Client: The target is a ubiquitin-like domain-containing protein from Heterotrichida: MASRLISLDTQFIRVKTSRNETFFVTCRPRDTIRYIKSALKLMSGIPTEEMKLYLVNRLLEDDSTLYDQQVGDGCIVYLVSKKVTGEWENISLILASKDEASTFLKSTDSPGKTLV

The starting nanobody is: DVQLVESGGGSVQAGGSLRLSCAASGKTSNILVMGWFRQAPGKEREGVAAGNRYRGTIYYADSVKGRFTVSLDNAENTVYLQMNSLKPEDTALYYCAARALVDTPSNELTKKRYWGQGTQVTVSS

The predicted pose of the binder on its target:
Amino acid sequence: MASRLISLDTQFIRVKTSRNETFFVTCRPRDTIRYIKSALKLMSGIPTEEMKLYLVNRLLEDDSTLYDQQVGDGCIVYLVSKKVTGEWENISLILASKDEASTFLKSTDSPGKTLV
Amino acid sequence: DVQLVESGGGSVQAGGSLRLSCAASGKTSNILVMGWFRQAPGKEREGVAAGNRYRGTIYYADSVKGRFTVSLDNAENTVYLQMNSLKPEDTALYYCAARALVDTPSNELTKKRYWGQGTQVTVSS
Repeated sequence: MASRLISLDTQFIRVKTSRNETFFVTCRPRDTIRYIKSALKLMSGIPTEEMKLYLVNRLLEDDSTLYDQQVGDGCIVYLVSKKVTGEWENISLILASKDEASTFLKSTDSPGKTLV
Repeated sequence: DVQLVESGGGSVQAGGSLRLSCAASGKTSNILVMGWFRQAPGKEREGVAAGNRYRGTIYYADSVKGRFTVSLDNAENTVYLQMNSLKPEDTALYYCAARALVDTPSNELTKKRYWGQGTQVTVSS
């Protein structure tokens, strides 16, 4: 009975990197991002203070749970790490999709304000 | 954010060539794609060509494929449009455009489109 309940709330997330690697992390909805980063450290060797995790475009907070941040079973989460120079990786390397150019051109948006 | 400055427009006879340039300034590291749109008198604005800054993929509208070439200079944050074998129907106001990531107050990254002021291209028969 207890093991079936534990089994039912067990999930995994798919953590993708700028190098197109994917880590599968077994977790539970009440796990924090801090816990996820600890698991990723074991898998990747990257220090947890040198990680940022994004759900799509939203930075995930260390001290909130997966559930509270709407990170569900099978979700893709992006890992951005700190470079040896001390600068963070450019998230654009991860968020630019293969079809970014084609979707950009097929948009029919009207001309907007040119920002200064 | 991002500012875009176009150059290279002008008049040319059919069969000729022109090269447009667009330099981006500001938060250019956040730019995902740069490209070109055009609007002829009495027509809707249409996409011409664009390049993905990080993945290197290029996309062209069918009407210009084989005649126009986009290239990106990431070090100078500049996109070029080489227009060859120009036709009178290529006459239009050409706009540089970019899509970039921007921060919101909710600590999210969103995609925003930026436009240049446009440069006129006129192709006479």

Consultant: Every structure and binding outcome here is computed, not measured.

Client: The first mutation is Y54V, numbering each chain sequentially. This CDR2 tyrosine hydrogen-bonds to target Asn90 and rests against Ser92 and Leu93. What happens?

Consultant: The design is predicted to bind worse, so Tyr54 stays. No reliable pose emerges, but valine probably lacks the reach to replace the ring.

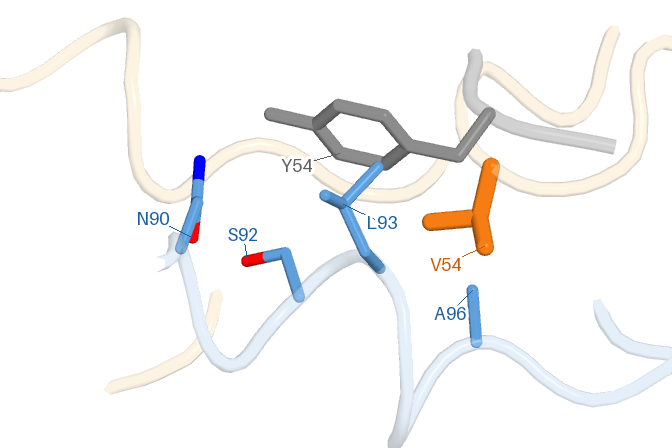
Y54V overlaid on the earlier pose near target Asn90, Ser92 and Leu93, with the old side chain gray, the new one orange and target residues blue. Dashes in these pictures mark polar contacts in a single prediction; a bond that most other predictions lack is treated as absent in the text.

Client: What about K111R in CDR3? The lysine forms a salt bridge with target Glu100.

Consultant: It is predicted to be neutral and is not kept. Arginine makes the same bridge, so either positive side chain seems to serve.

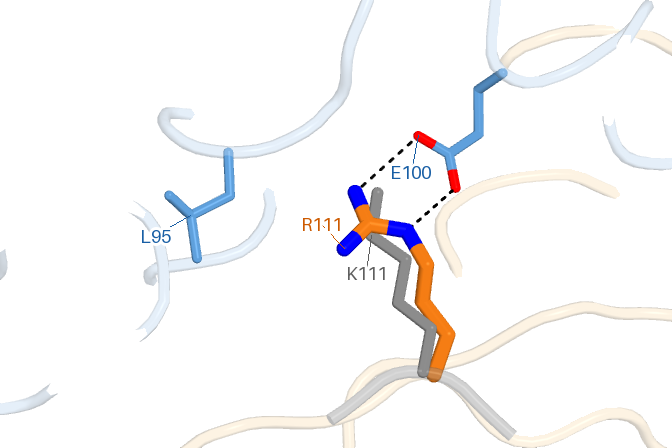
K111R beside target Leu95 and Glu100.

Client: And A98L, where the CDR3 alanine only grazes target Phe104?

Consultant: Predicted binding is about the same, and alanine stays. Leucine, though larger, also hardly reaches the ring.

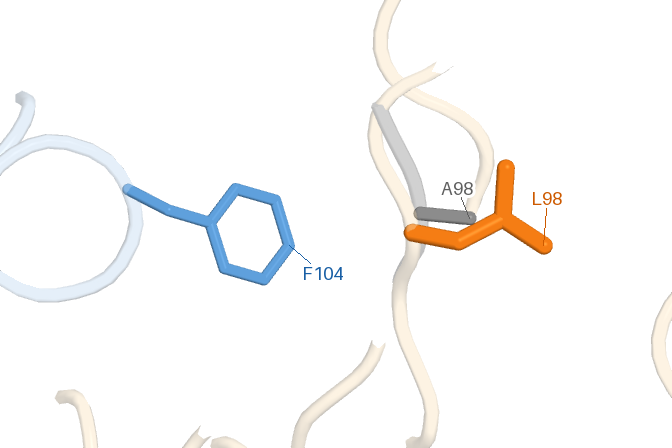
A98L beside target Phe104.

Client: E108D shortens a CDR3 glutamate lying against target Arg58. Does that matter?

Consultant: The prediction is neutral, leaving the working design unchanged. Aspartate preserves both the contact and the negative charge, which may be why.

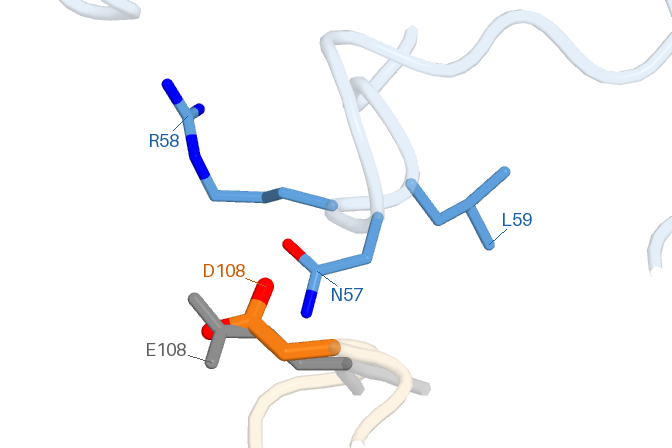
E108D with target Asn57, Arg58 and Leu59.

Client: In CDR3, Arg99 forms a salt bridge with target Glu100, hydrogen-bonds to Thr103 and lies against Phe104. How does R99H fare?

Consultant: It is predicted to be deleterious and is dropped. The pose is uncertain, but a shorter, mostly uncharged histidine would struggle to keep that bridge.

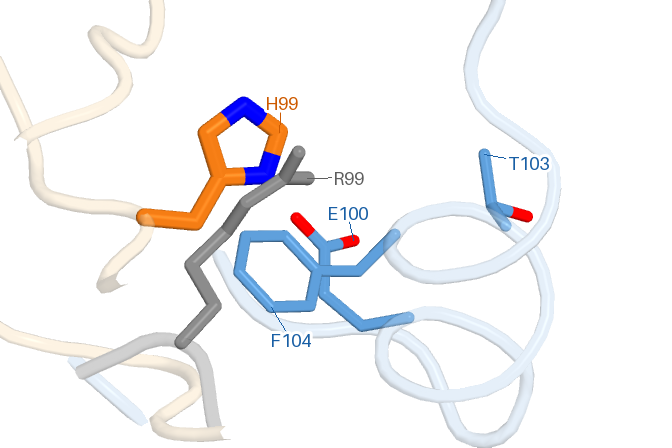
R99H with target Glu100, Thr103 and Phe104.

Client: Next is D103E/N107G/E108D/K111R, all in CDR3. Asp103 has no steady contact, while Asn107 skims target Asn57, Arg58, Leu59 and Glu61. Binder Glu108 and Lys111 meet target Arg58 and Glu100, respectively.

Consultant: This is predicted to bind far better and becomes the working design. Asp108 and Arg111 keep those partners and add hydrogen bonds to the target backbone at Leu59 and Leu95, respectively. Binder Glu103 brushes target Lys52 and Tyr54, and binder Gly107 brushes target Tyr54 and Leu59. E108D and K111R are each neutral alone, so perhaps glycine lets the loop settle differently, but no single mutation can take the credit.

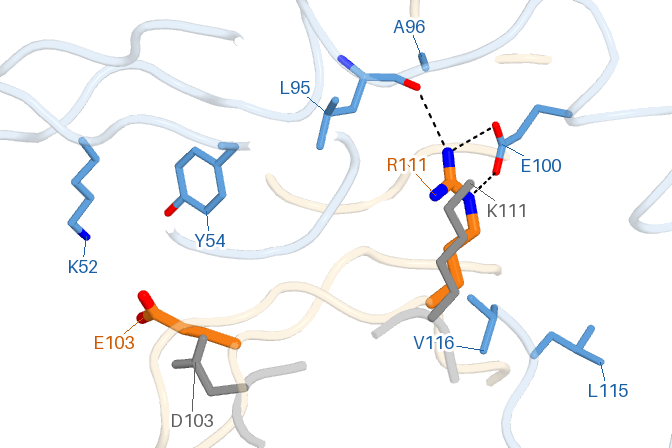
K111R and D103E with target Lys52, Tyr54, Leu95 and Glu100.

Client: What does V33A do? This CDR1 valine contacts Glu100, Ala101 and Phe104 on a target helix.

Consultant: It is predicted to be beneficial and is carried forward. Alanine still meets Glu100 and Phe104. Binder Asn52 gains a hydrogen bond to the backbone of target Lys98, and binder Asp1 and Gln3 reach target Lys113 and Leu115. Binder Ala50 loses target Phe104, and binder Arg111 its backbone bond. A smaller side chain may let the helix seat more comfortably.

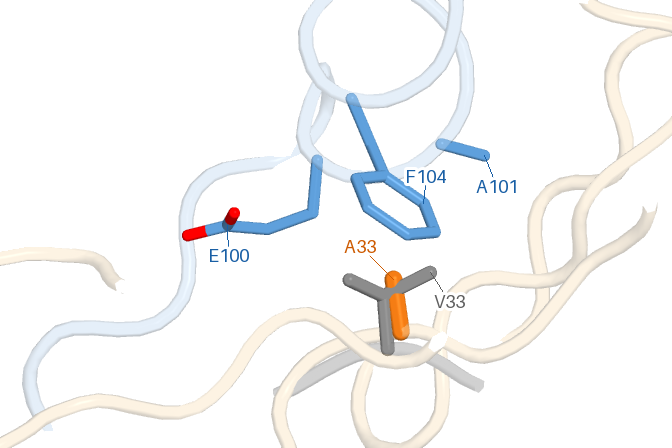
V33A with target Glu100, Ala101 and Phe104.

Client: How about L32F/A33Y/G107N/D108N? In CDR1, Leu32 touches target Ser92, Ala96 and Glu100, and Ala33 sits against the helix. The CDR3 pair lies by target Tyr54, Arg58 and Leu59.

Consultant: Predicted binding is far worse, so none is kept. The binder cannot be placed reliably. Two aromatic rings might crowd the helix, though the four effects cannot be separated.

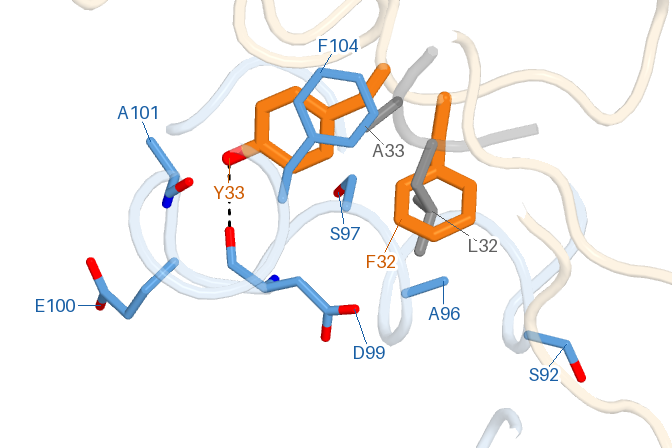
A33Y and L32F with target Ser92, Ala96, Glu100 and Phe104.

Client: And S29P/N52L/R99D/L109N? Ser29 in CDR1 grazes target Asn90 and Ser92, and Asn52 in CDR2 bonds to the target backbone at Ser97 and Lys98. Binder Arg99 now bridges target Glu100 and Asp109, while Leu109 in CDR3 pairs backbones with target Asn57.

Consultant: The set is predicted to be strongly deleterious and is discarded. There is no trustworthy pose. Placing aspartate near two target acids is a plausible cause, as is losing the asparagine's hydrogen bonds, but neither is isolated.

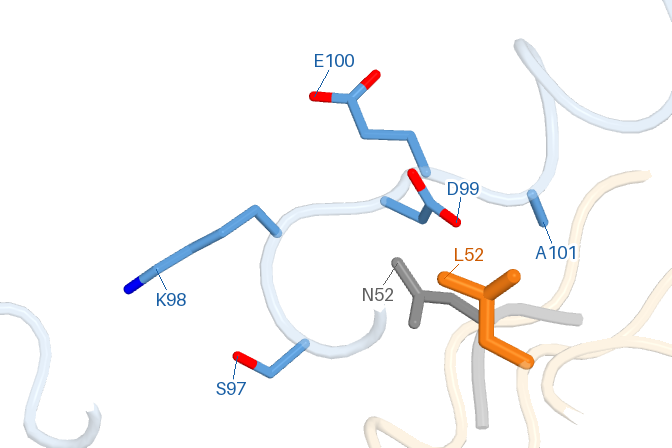
N52L with target Ser97, Lys98 and Glu100.

Client: Arg55 in CDR2 hydrogen-bonds to the backbone of target Leu93 and Ala96, and also contacts Lys98. What of R55Y?

Consultant: It is predicted to bind worse, so arginine stays. Tyrosine lies along target Ala96, Ser97 and Lys98 but makes neither bond, suggesting that packing cannot replace arginine's hydrogen-bond donors.

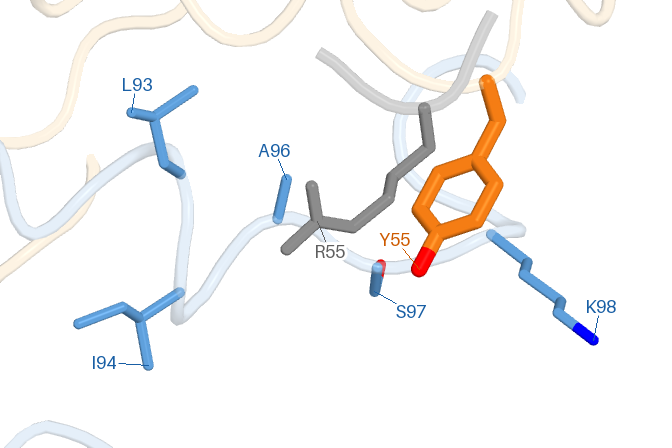
R55Y with target Leu93, Ala96, Ser97 and Lys98.

Client: L32S puts a small polar residue where leucine meets target Ser92, Ala96 and Glu100. What follows?

Consultant: The mutation is predicted to be deleterious and is left out. Serine hydrogen-bonds to Glu100 but loses the other two contacts, and binder Asn52 loses its bond to target Lys98. The new bond apparently does not repay those losses.

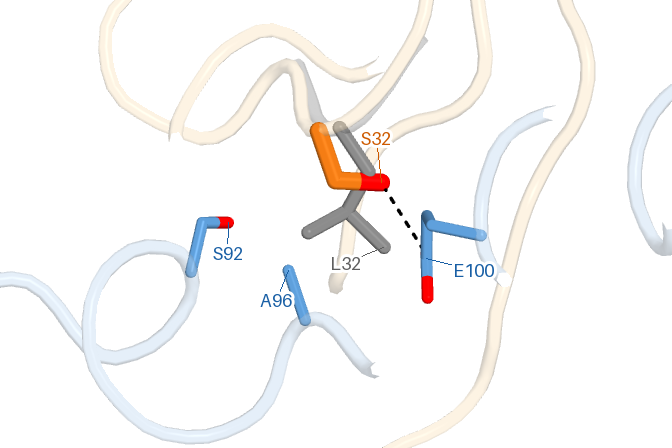
L32S with target Ser92, Ala96 and Glu100.

Client: And Y114I, where the CDR3 tyrosine rests on target Gly112 and Lys113?

Consultant: It is predicted to be neutral, and tyrosine remains. Isoleucine only skims Lys113, and binder Asp1 and Gln3 lose their packing on the target's tail, so these contacts may contribute little.

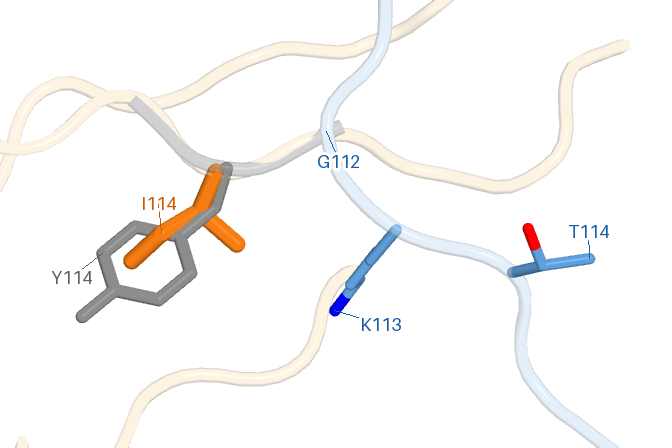
Y114I with target Gly112, Lys113 and Thr114.

Client: Binder Gly107 lightly touches target Tyr54 and Leu59. What does G107W give?

Consultant: A design predicted to bind far worse, so glycine stays. Tryptophan makes only glancing contact with target Asn57 and Leu59, while binder Ala33, Asn52 and Arg55 each lose a contact. Its bulk may distort the loop and shift the binder.

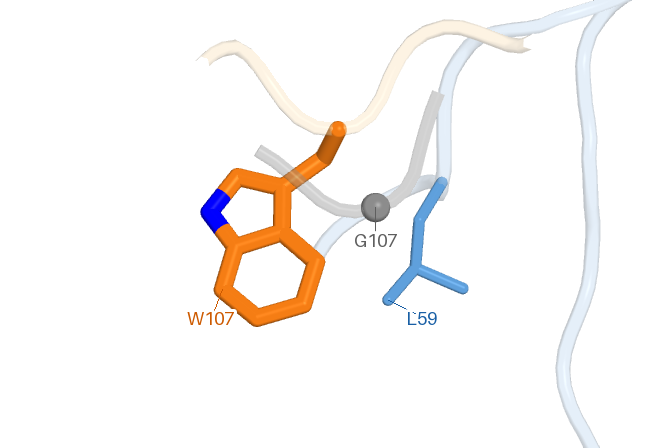
G107W beside target Leu59.

Client: What about L109G? The leucine contacts target Tyr54, Asn57 and Ile91, with a backbone hydrogen bond to Asn57.

Consultant: It is predicted to bind better and joins the working design. Glycine merely brushes target Val56, but binder Asn30 now hydrogen-bonds to target Asn57, and binder Arg55 and Arg99 gain packing against target Leu93 and Glu100. Some CDR1 contacts are lost. Flexibility may permit a better overall fit, though the contacts alone do not explain the gain.

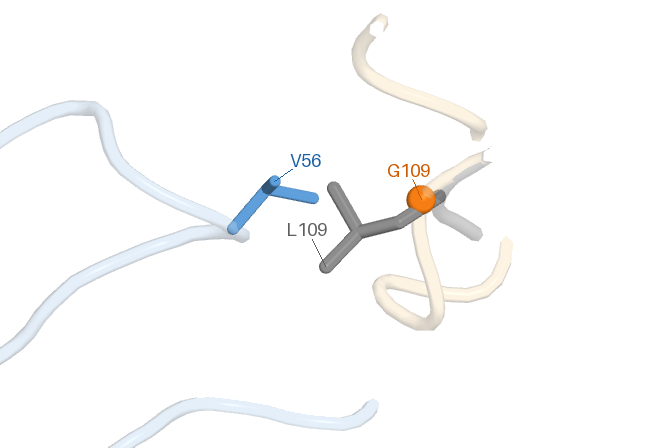
L109G near target Val56, with the old binder overlaid on the new pose.

Client: Pro105 in CDR3 scarcely touches target Cys75. How does P105L do?

Consultant: It is predicted to be strongly deleterious, and proline is retained. Leucine's contact is equally faint, so contacts offer no explanation. Proline's rigid ring may hold the loop in shape.

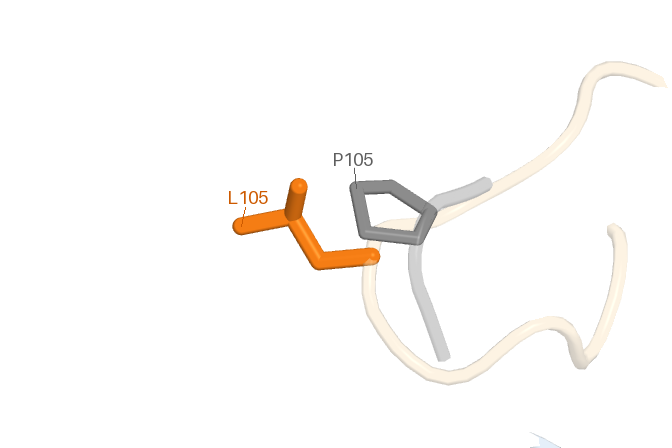
P105L, with no target residue close enough to draw.

Client: And Y54A/G109V/R113F/Y114G? Binder Tyr54 rests on target Ser92 and Leu93, Gly109 grazes target Val56, and Tyr114 meets target Gly112 and Lys113. Arg113 in CDR3 hydrogen-bonds to target Phe104, Ser107, Ser110 and Gly112, mostly at their backbones.

Consultant: This design is predicted to bind far worse and is set aside. It has no dependable pose. Removing two tyrosine rings and arginine's side-chain bonds could all contribute, but their shares are unknown.

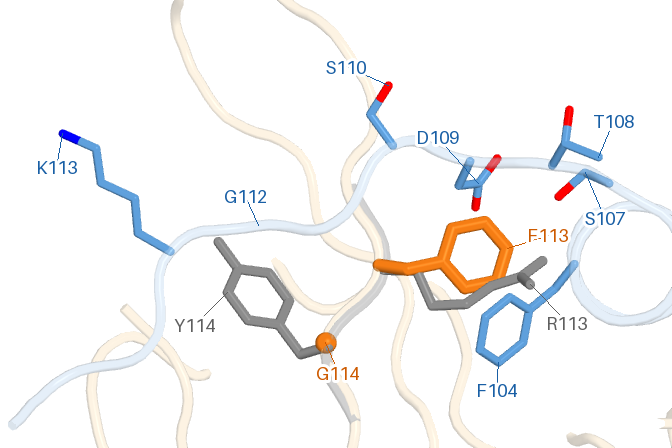
R113F and Y114G overlaid on the earlier pose near target Phe104, Ser107, Asp109 and Lys113.

Client: Which design is best overall?

Consultant: The one carrying V33A/D103E/N107G/E108D/L109G/K111R. It is predicted to bind far better than the start, with moderate confidence in the modelled interface. Its sequence is: DVQLVESGGGSVQAGGSLRLSCAASGKTSNILAMGWFRQAPGKEREGVAAGNRYRGTIYYADSVKGRFTVSLDNAENTVYLQMNSLKPEDTALYYCAARALVETPSGDGTRKRYWGQGTQVTVSS

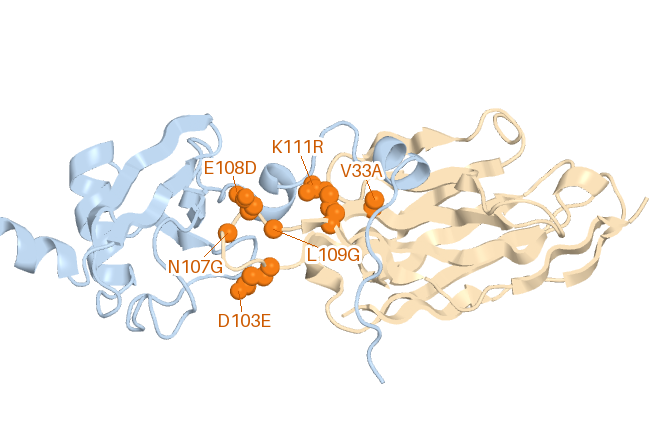
The final complex, with the target pale blue, the binder pale orange and side chains that differ from the start as orange spheres.

Client: What does this target want from a binder?

Consultant: The predictions favor a grip on the target's helical stretches from Ser92 to Lys106. Target Glu100 takes positive partners, binder Arg99 and Arg111, while target Phe104 rests against binder Ala33, Phe37, Ala97, Arg99 and Arg113.

On the binder, single mutations support leucine at 32, a small residue at 33, tyrosine at 54 and arginine at 55 and 99. CDR3 shape also seems to matter, favoring Pro105, Gly107 and Gly109 despite their sparse contacts. Glu103, Asp108 and Arg111 improve predicted binding only as part of a combination.

The predictions argue against bulk at binder position 107, replacing Pro105 with leucine, shrinking Leu32 or Tyr54, and giving up the polar bonds of Arg55 or Arg99.